# Substitutions in a nanobody against phosphoribosyl-ATP pyrophosphatase

The target was phosphoribosyl-ATP pyrophosphatase from Pyrodictiaceae.

Target sequence: MSTTLGFLDHLYKVVLDRIKNPRPGSYTATIAKQGLPFAVKKVLEESGELGIELLVGSRQRVVEEAADLLYHLLVALALKGVDVKDVAKELVKRHESRTR

Starting nanobody, numbered sequentially along the chain: EVQLVESGGGLVQPGGSLTLSCAASGFTFSEVSMAWYRQAPGKKRELVAGIDTEGDTRYMDSVKGRFTISRDNAKNSVYLQMNSLRAEDTAVYYCATKVPIGFPTERVWGQGTLVTVSS

Folding the sequences together gives this model.
């Protein structure tokens, strides 16, 4: 499996599968069962933790908290029905319309 | 079973010192970062110090130069040496880590150990 940002599209599809086909012990299924408000709470919490690590933490700690944030963001997007590819398309659109 | 057990808290006078210890079990200790948090009455739990798997440390400004975090991977333990204690350091101190639970991690807390700094 790629170690690049392309892995995020794959991870999004795994998240969708875990939401649709819940299994005992799956953390993704557990979040989905609690619903979008809980997923949003996790996004906000992980964002705050990443902020602390960015200010005072090590590179390793930043990578770890950023991974937690990205994962929970993908879960929240999946629960809202927003494909991670549409987020990427929005950024491409902004880039292509830039004068610089 | 993941467990974090703190010890070493107590009553100490201003300017005094204490060493807190945290014994960990139920996970591969050398592969996770460890931290100490504290919670004073009526306040939110706040980070005090952290140490990652490479031994890099971090501290909140109010404790820099007074507190030292360390770890001993052979003993599955993390320590907090607290010197020049002040009344505002009075709190319950919690050992904490984040343990993988699939793609993300989950924060795990110890039971806490009370530190009281009073004349």
């Amino acid at each position: 499996m790629s170690t690049t940002l392309g892995f995020l599209d794959h991870l999004y599809k795994v998240v969708l599968d875990r939401i649709k086909n819940p299994r005992p012990g799956s953390y993704t299924a557990t979040i989905a069962k609690q619903g979008l408000p809980f997923a949003v709470k996790k996004v906000l919490e992980e964002s705050g933790e990443l902020g602390i690590e960015l200010l005072v933490g090590s590179r390793q700690r930043v990578v770890e908290e950023a991974a937690d944030l990205l994962y929970h963001l993908l879960v929240a997007l999946a629960l809202k029905g927003v494909d991670v590819k549409d987020v990427a398309k929005e950024l491409v659109k902004r880039h292509e319309s830039r004068t610089r | 079973e993941v467990q974090l057990v703190e010890s070493g808290g107590g009553l100490v006078q201003p300017g005094g010192s204490l060493t807190l210890s945290c014994a960990a079990s139920g996970f591969t200790f050398s592969e996770v970062s460890m931290a100490w948090y504290r919670q004073a009455p009526g306040k939110k739990r706040e980070l005090v110090a952290g140490i990652d798997t490479e031994g890099d440390t971090r501290y909140m400004d109010s404790v820099k130069g007074r507190f030292t975090i360390s770890r001993d991977n052979a003993k599955n333990s993390v320590y907090l040496q607290m010197n020049s204690l002040r009344a505002e350091d009075t709190a319950v101190y919690y050992c904490a880590t984040k343990v993988p639970i699939g793609f993300p991690t989950e924060r795990v807390w110890g039971q806490g150990t009370l530190v009281t700094v009073s004349s």

All structures and changes in binding described here were predicted by computation rather than observed in experiments.

## Serine 33 to threonine

Changing the nanobody's serine 33 to threonine, in CDR1, gave a variant that underperformed the starting design in silico. Ser33 had rested against target Arg61, whereas the variant could not be placed on the target with confidence. Threonine adds a methyl group close to the backbone, for which there may have been little room. The starting design remained the current lead.

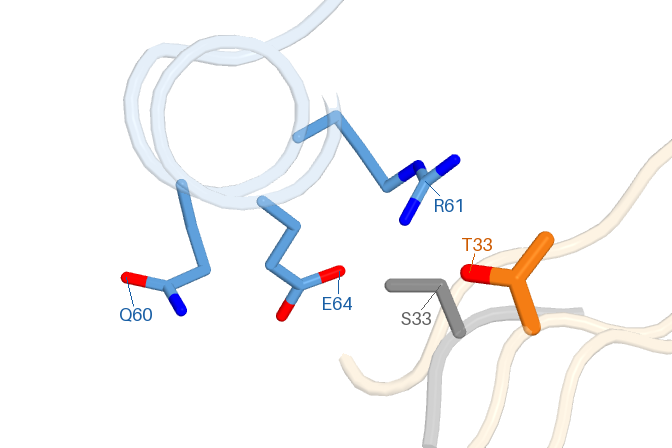
Serine 33 to threonine, with the old side chain in gray, the new one in orange, and target Gln60, Arg61 and Glu64 in blue. The close-ups each come from a single predicted structure, whose polar contacts are dashed; the text goes by what most predictions agree on, which may be fewer bonds.

## Phenylalanine 103 to aspartate

In CDR3, phenylalanine 103 to aspartate was expected to reduce affinity sharply and was not kept. The phenyl ring had lain against target Leu11, Val14 and Tyr71, and with aspartate no reliable complex emerged. Burying a carboxylate on this largely nonpolar helical surface would probably strip away its water with little compensation.

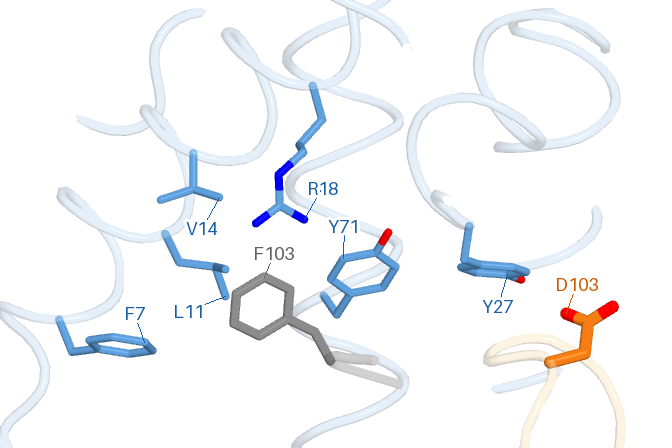
Phenylalanine 103 to aspartate, overlaid on the earlier pose, near target Leu11, Val14 and Tyr71.

## Arginine 107 to lysine

The CDR3 substitution arginine 107 to lysine left predicted affinity about the same. Both side chains formed a salt bridge with target Glu49. Lysine also avoided arginine's close approach to the like charge of target Arg61, but this brought no evident benefit, and the current lead kept Arg107.

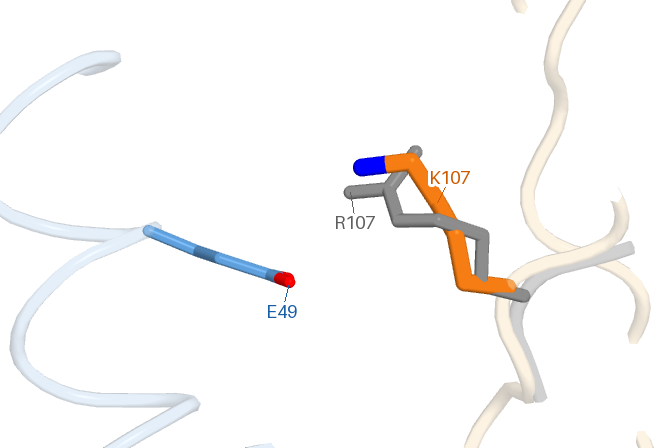
Arginine 107 to lysine beside target Glu49.

## Threonine 53 to leucine

A variant carrying threonine 53 to leucine, in CDR2, underperformed the current lead by a wide margin in silico. Thr53 had both packed against and hydrogen-bonded to target Gln60, while the variant's binding mode was uncertain. Leucine is larger and has no hydroxyl, so crowding or the loss of that bond could have been responsible. Threonine stayed.

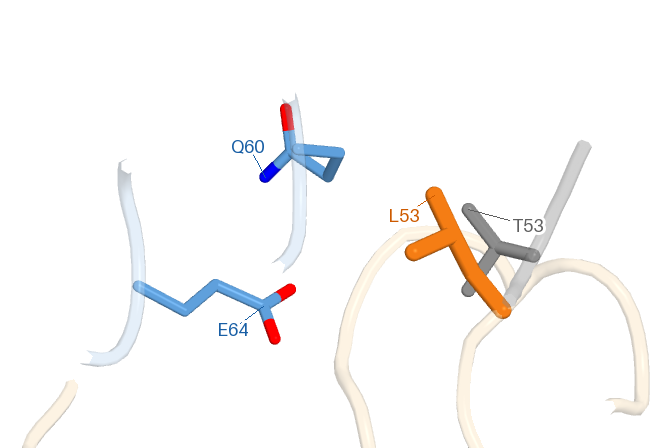
Threonine 53 to leucine with target Gln60 and Glu64.

## Arginine 58 to asparagine

Also in CDR2, arginine 58 to asparagine was expected to reduce affinity greatly and was set aside. Arg58 had formed a salt bridge with target Glu53 and lain along Val56 and Gly57, though close to the target's positively charged Arg61. The variant gave no dependable structure, leaving it unclear whether the cost came from removing arginine or from introducing asparagine.

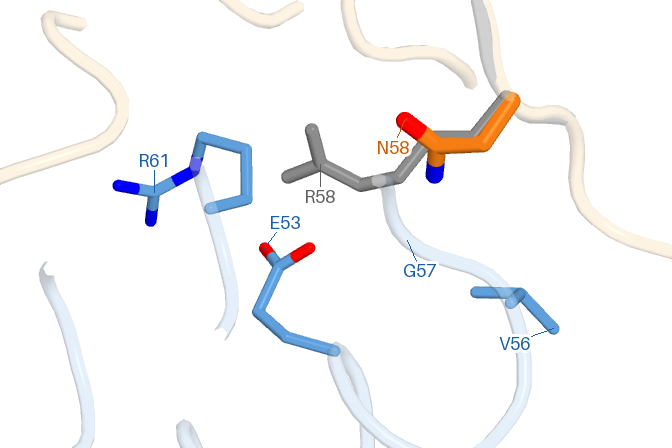
Arginine 58 to asparagine, superimposed on the earlier pose, with target Glu53, Val56, Gly57 and Arg61.

## Phenylalanine 103 to valine

With phenylalanine 103 to valine, the nanobody performed on a par with the current lead in silico. Valine still touched target Tyr71 but no longer reached Leu11 or Val14, and binder Pro104 lost its contact with target His72. A smaller nonpolar residue thus seemed tolerable, although the contacts did not explain why these losses cost so little. The current lead was unchanged.

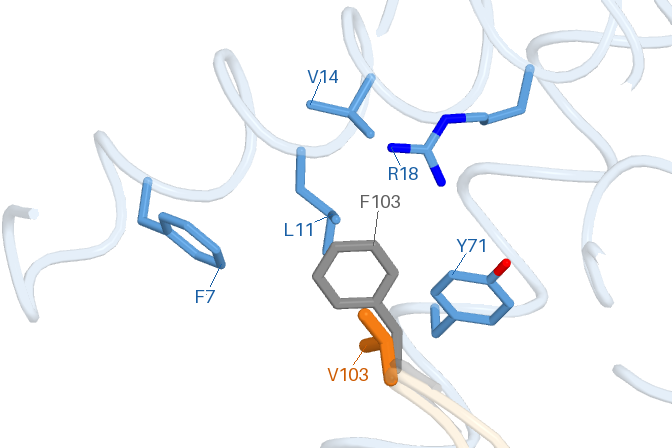
Phenylalanine 103 to valine near target Leu11, Val14 and Tyr71.

## Glutamate 54 to methionine

The CDR2 substitution glutamate 54 to methionine underperformed severely in silico and was dropped. Glu54 had only grazed target Gln60, yet the variant had no well-defined position on the target. So slight a contact did not account for so large an effect.

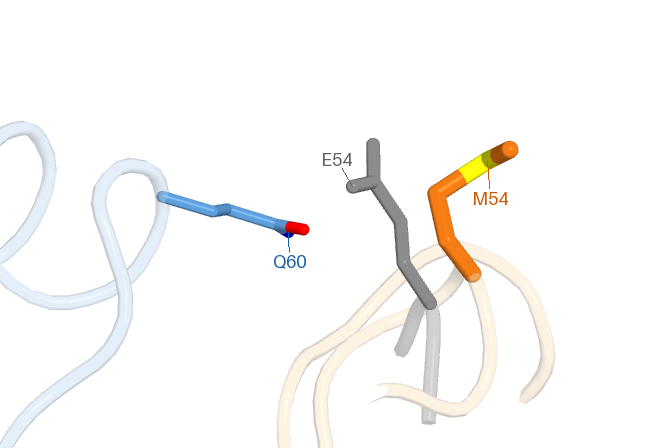
Glutamate 54 to methionine beside target Gln60.

## Arginine 107 to leucine

Converting arginine 107 to leucine was expected to reduce affinity substantially, so arginine was retained. Leucine cannot form the salt bridge to target Glu49, and the complex could not be modelled reliably. Since lysine had been tolerated, positive charge appeared to matter more here than the exact shape of the side chain.

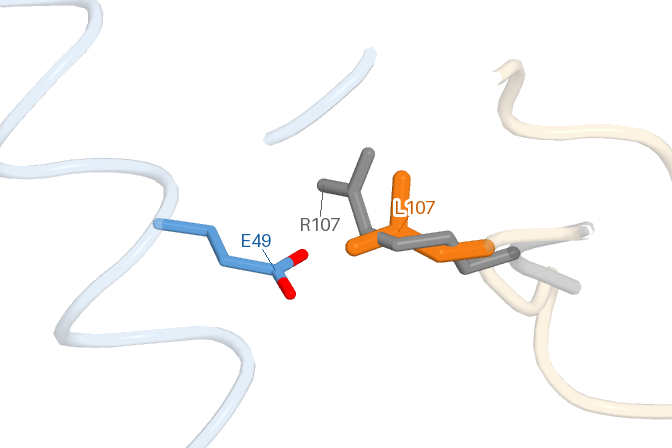
Arginine 107 to leucine, overlaid on the earlier pose, beside target Glu49.

## Phenylalanine 103 to tyrosine

The variant with phenylalanine 103 to tyrosine outperformed the current lead in silico. Tyrosine met the same target residues as phenylalanine, namely Leu11, Val14 and Tyr71, so the contacts alone did not explain the gain. Its hydroxyl may have suited a partly exposed edge of the patch while the ring preserved the packing. This variant became the current lead.

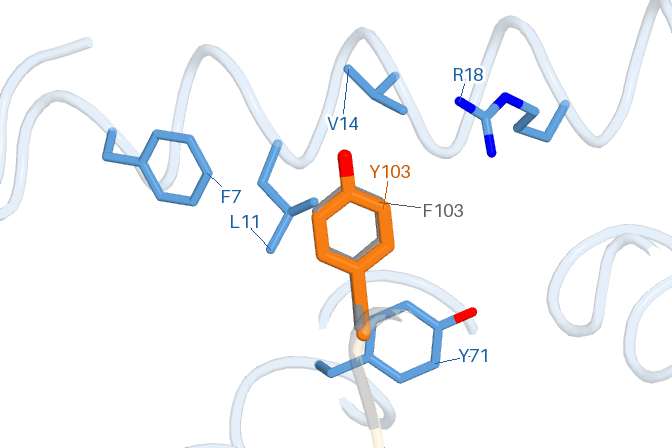
Phenylalanine 103 to tyrosine among target Phe7, Leu11, Val14, Arg18 and Tyr71.

## Serine 33 to glycine

On the Tyr103 background, serine 33 to glycine was expected to reduce affinity steeply and was not carried forward. In the current lead, Ser33 only brushed target Gln60, Arg61 and Glu64, but without its side chain no convincing complex was obtained. Glycine may have loosened CDR1. Together with the threonine result, this suggested a narrow preference for serine's size and shape.

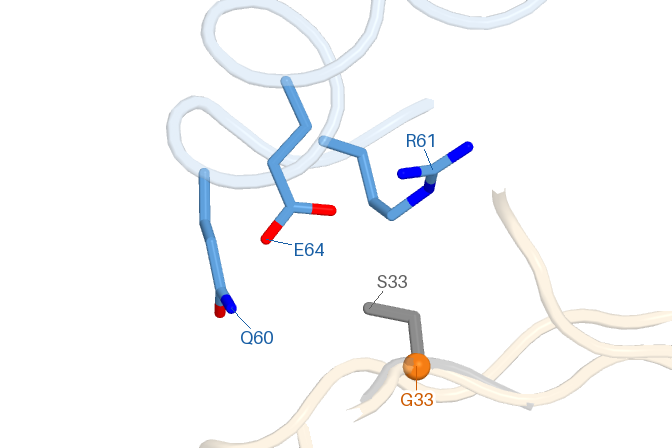
Serine 33 to glycine, laid over the earlier pose, with target Gln60, Arg61 and Glu64.

## Lysine 98 to glycine

Changing lysine 98 to glycine, in CDR3, made the nanobody underperform heavily in silico. Lys98 had formed salt bridges with target Glu46, Glu49, Glu65 and Asp68, and had also packed against Glu65. The variant's placement was uncertain, plausibly because this acidic cluster had lost its central countercharge. The current lead kept lysine.

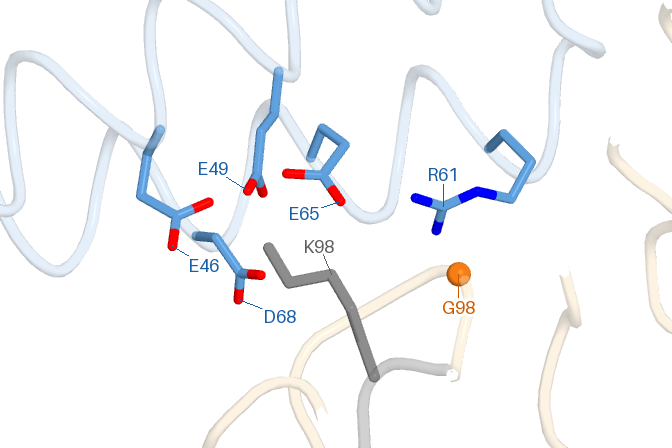
Lysine 98 to glycine, superimposed on the earlier pose, with target Glu46, Glu49, Glu65 and Asp68.

## Lysine 98 to asparagine

At the same position, lysine 98 to asparagine was expected to reduce affinity drastically and was discarded. Again, no trustworthy arrangement replaced the salt-bridged one. Asparagine is polar but short and neutral, so the two results implied that the target's carboxylates called for lysine's charge and reach.

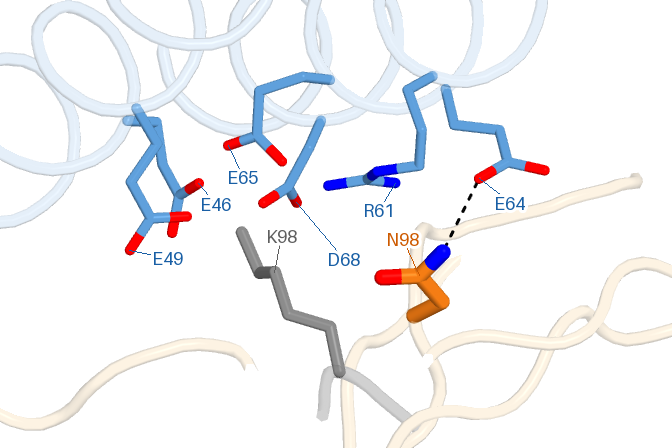
Lysine 98 to asparagine among target Glu46, Glu49, Glu65 and Asp68.

## Proline 104 to alanine

The CDR3 substitution proline 104 to alanine was expected to enhance affinity. Proline had contacted target Tyr27, Tyr71 and His72, and alanine kept the tyrosines while giving up the histidine. With no new contact to explain the gain, a smaller residue or a less constrained backbone may have let the loop settle more comfortably. Ala104 joined Tyr103 in the current lead.

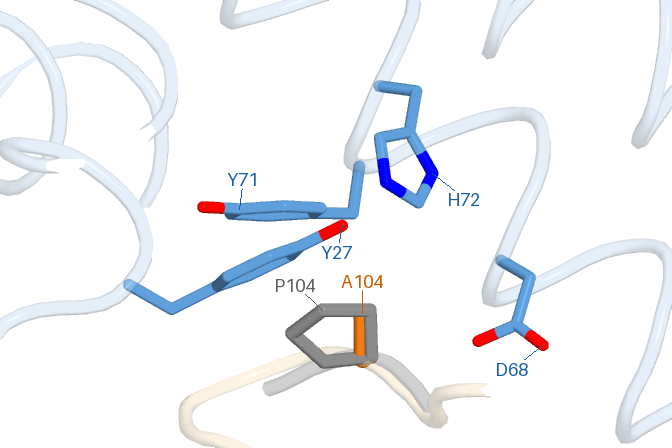
Proline 104 to alanine near target Tyr27, Tyr71 and His72.

## Arginine 58 to glycine

A variant adding arginine 58 to glycine outperformed the current lead in silico. The salt bridge to target Glu53 disappeared, glycine made only glancing contact with target Val56, and binder Asp52 no longer packed against target Arg61. In exchange, the nanobody's framework residue Leu47 came to rest on target Ile52 and Val56.

Removing the side chain probably allowed this hydrophobic contact to form, and may have eased repulsion from target Arg61. Charge relief alone seemed insufficient, because neutral asparagine had fared poorly, albeit in an earlier background. Gly58 was carried forward with Tyr103 and Ala104.

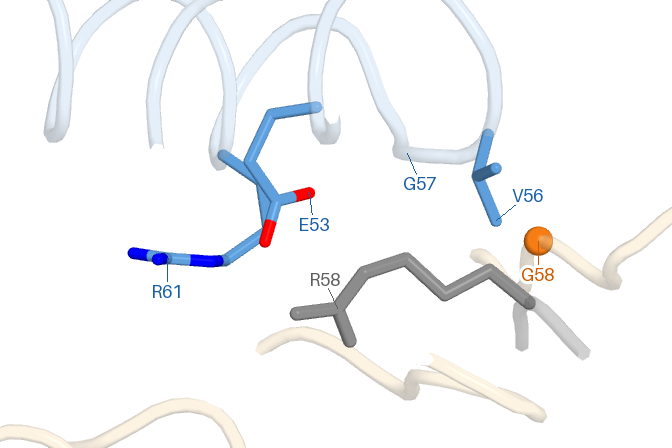
Arginine 58 to glycine with target Glu53, Val56, Gly57 and Arg61.

## Aspartate 52 to isoleucine

In CDR2, aspartate 52 to isoleucine was expected to reduce affinity by a large amount. Aspartate had hydrogen-bonded to Ser58 in a target loop and leaned on Gln60. Isoleucine touched target Gln60 and Arg61 but lacked that bond. In addition, binder Thr53 lost its hydrogen bonds to target Gln60, and binder Ser33 lost contact with target Arg61. The branched nonpolar side chain apparently disturbed a local polar network, and Asp52 was retained.

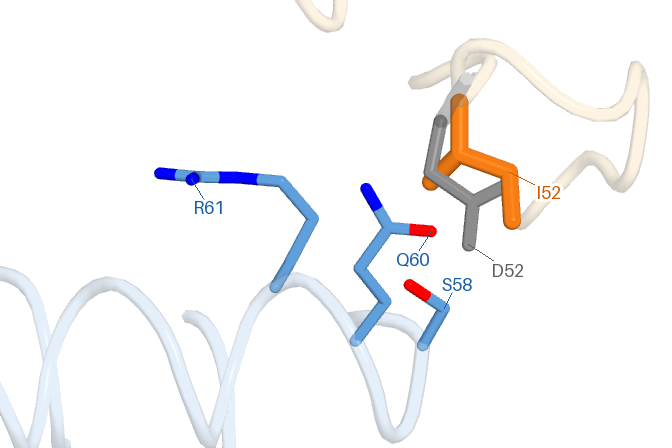
Aspartate 52 to isoleucine beside target Ser58, Gln60 and Arg61.

## Alanine 104 to tyrosine

With alanine 104 to tyrosine, the nanobody underperformed the current lead in silico. Tyrosine kept alanine's contacts with target Tyr27 and Tyr71 and reached His72, while binder Ser33 gained a hydrogen bond to target Glu64. However, binder Ile101 parted from target Tyr27, and the backbone hydrogen bond between binder Thr53 and target Gln60 was lost. The bulky ring may have shifted the nanobody at the expense of better-fitting contacts. Alanine stayed.

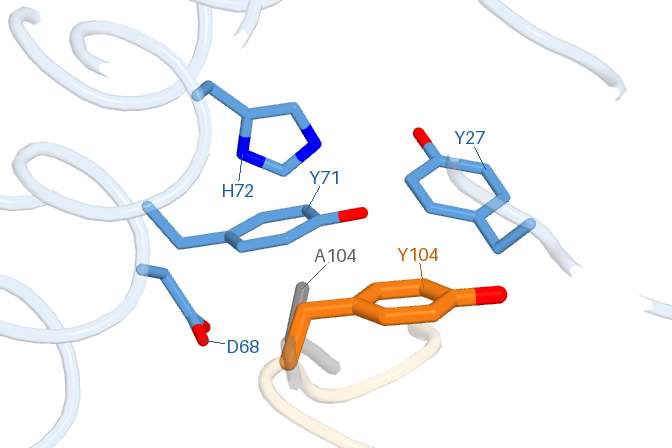
Alanine 104 to tyrosine near target Tyr27, Tyr71 and His72.

## The design with Gly58, Tyr103 and Ala104

The best design in the series combined arginine 58 to glycine, phenylalanine 103 to tyrosine and proline 104 to alanine. It far outperformed the starting nanobody in silico, and its interface was predicted with confidence.

Final sequence: EVQLVESGGGLVQPGGSLTLSCAASGFTFSEVSMAWYRQAPGKKRELVAGIDTEGDTGYMDSVKGRFTISRDNAKNSVYLQMNSLRAEDTAVYYCATKVPIGYATERVWGQGTLVTVSS

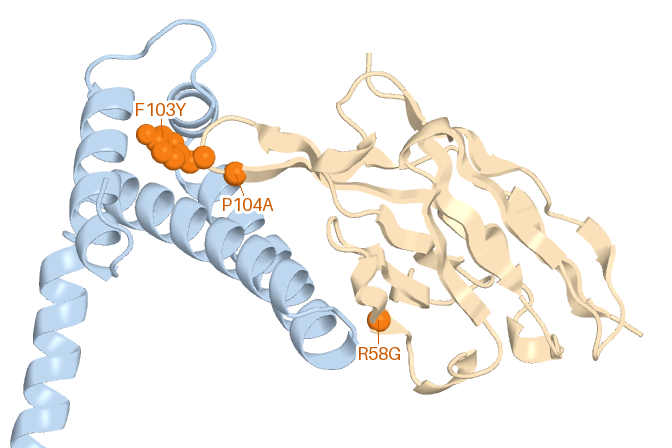
The whole final complex, with the target in pale blue, the nanobody in pale orange and the side chains that differ from the start as orange spheres.

## What the predictions favored for this target

Against the target's acidic helical surface, the predictions favored long, positively charged side chains in CDR3. Binder Lys98 engaged target Glu46, Glu49, Glu65 and Asp68, and either arginine or lysine at position 107 paired with Glu49. Binder Thr105, which was never varied, added hydrogen bonds to target Asp68.

On the nonpolar patch of target Leu11, Val14 and Tyr71, tyrosine was the preferred residue at binder position 103. Beside it, a small alanine at 104 suited target Tyr27 and Tyr71, with binder Ile101 also contacting Tyr27. Around target Ser58, Gln60 and Arg61, the predictions favored keeping the binder's polar Ser33, Asp52, Thr53 and Glu54. Glycine did best at position 58, apparently by letting framework Leu47 reach target Ile52 and Val56.

The predictions disfavored neutral replacements at binder positions 98 and 107, aspartate at 103, hydrophobic replacements at 52 to 54, asparagine at 58, threonine or glycine at 33, and a bulky ring at 104.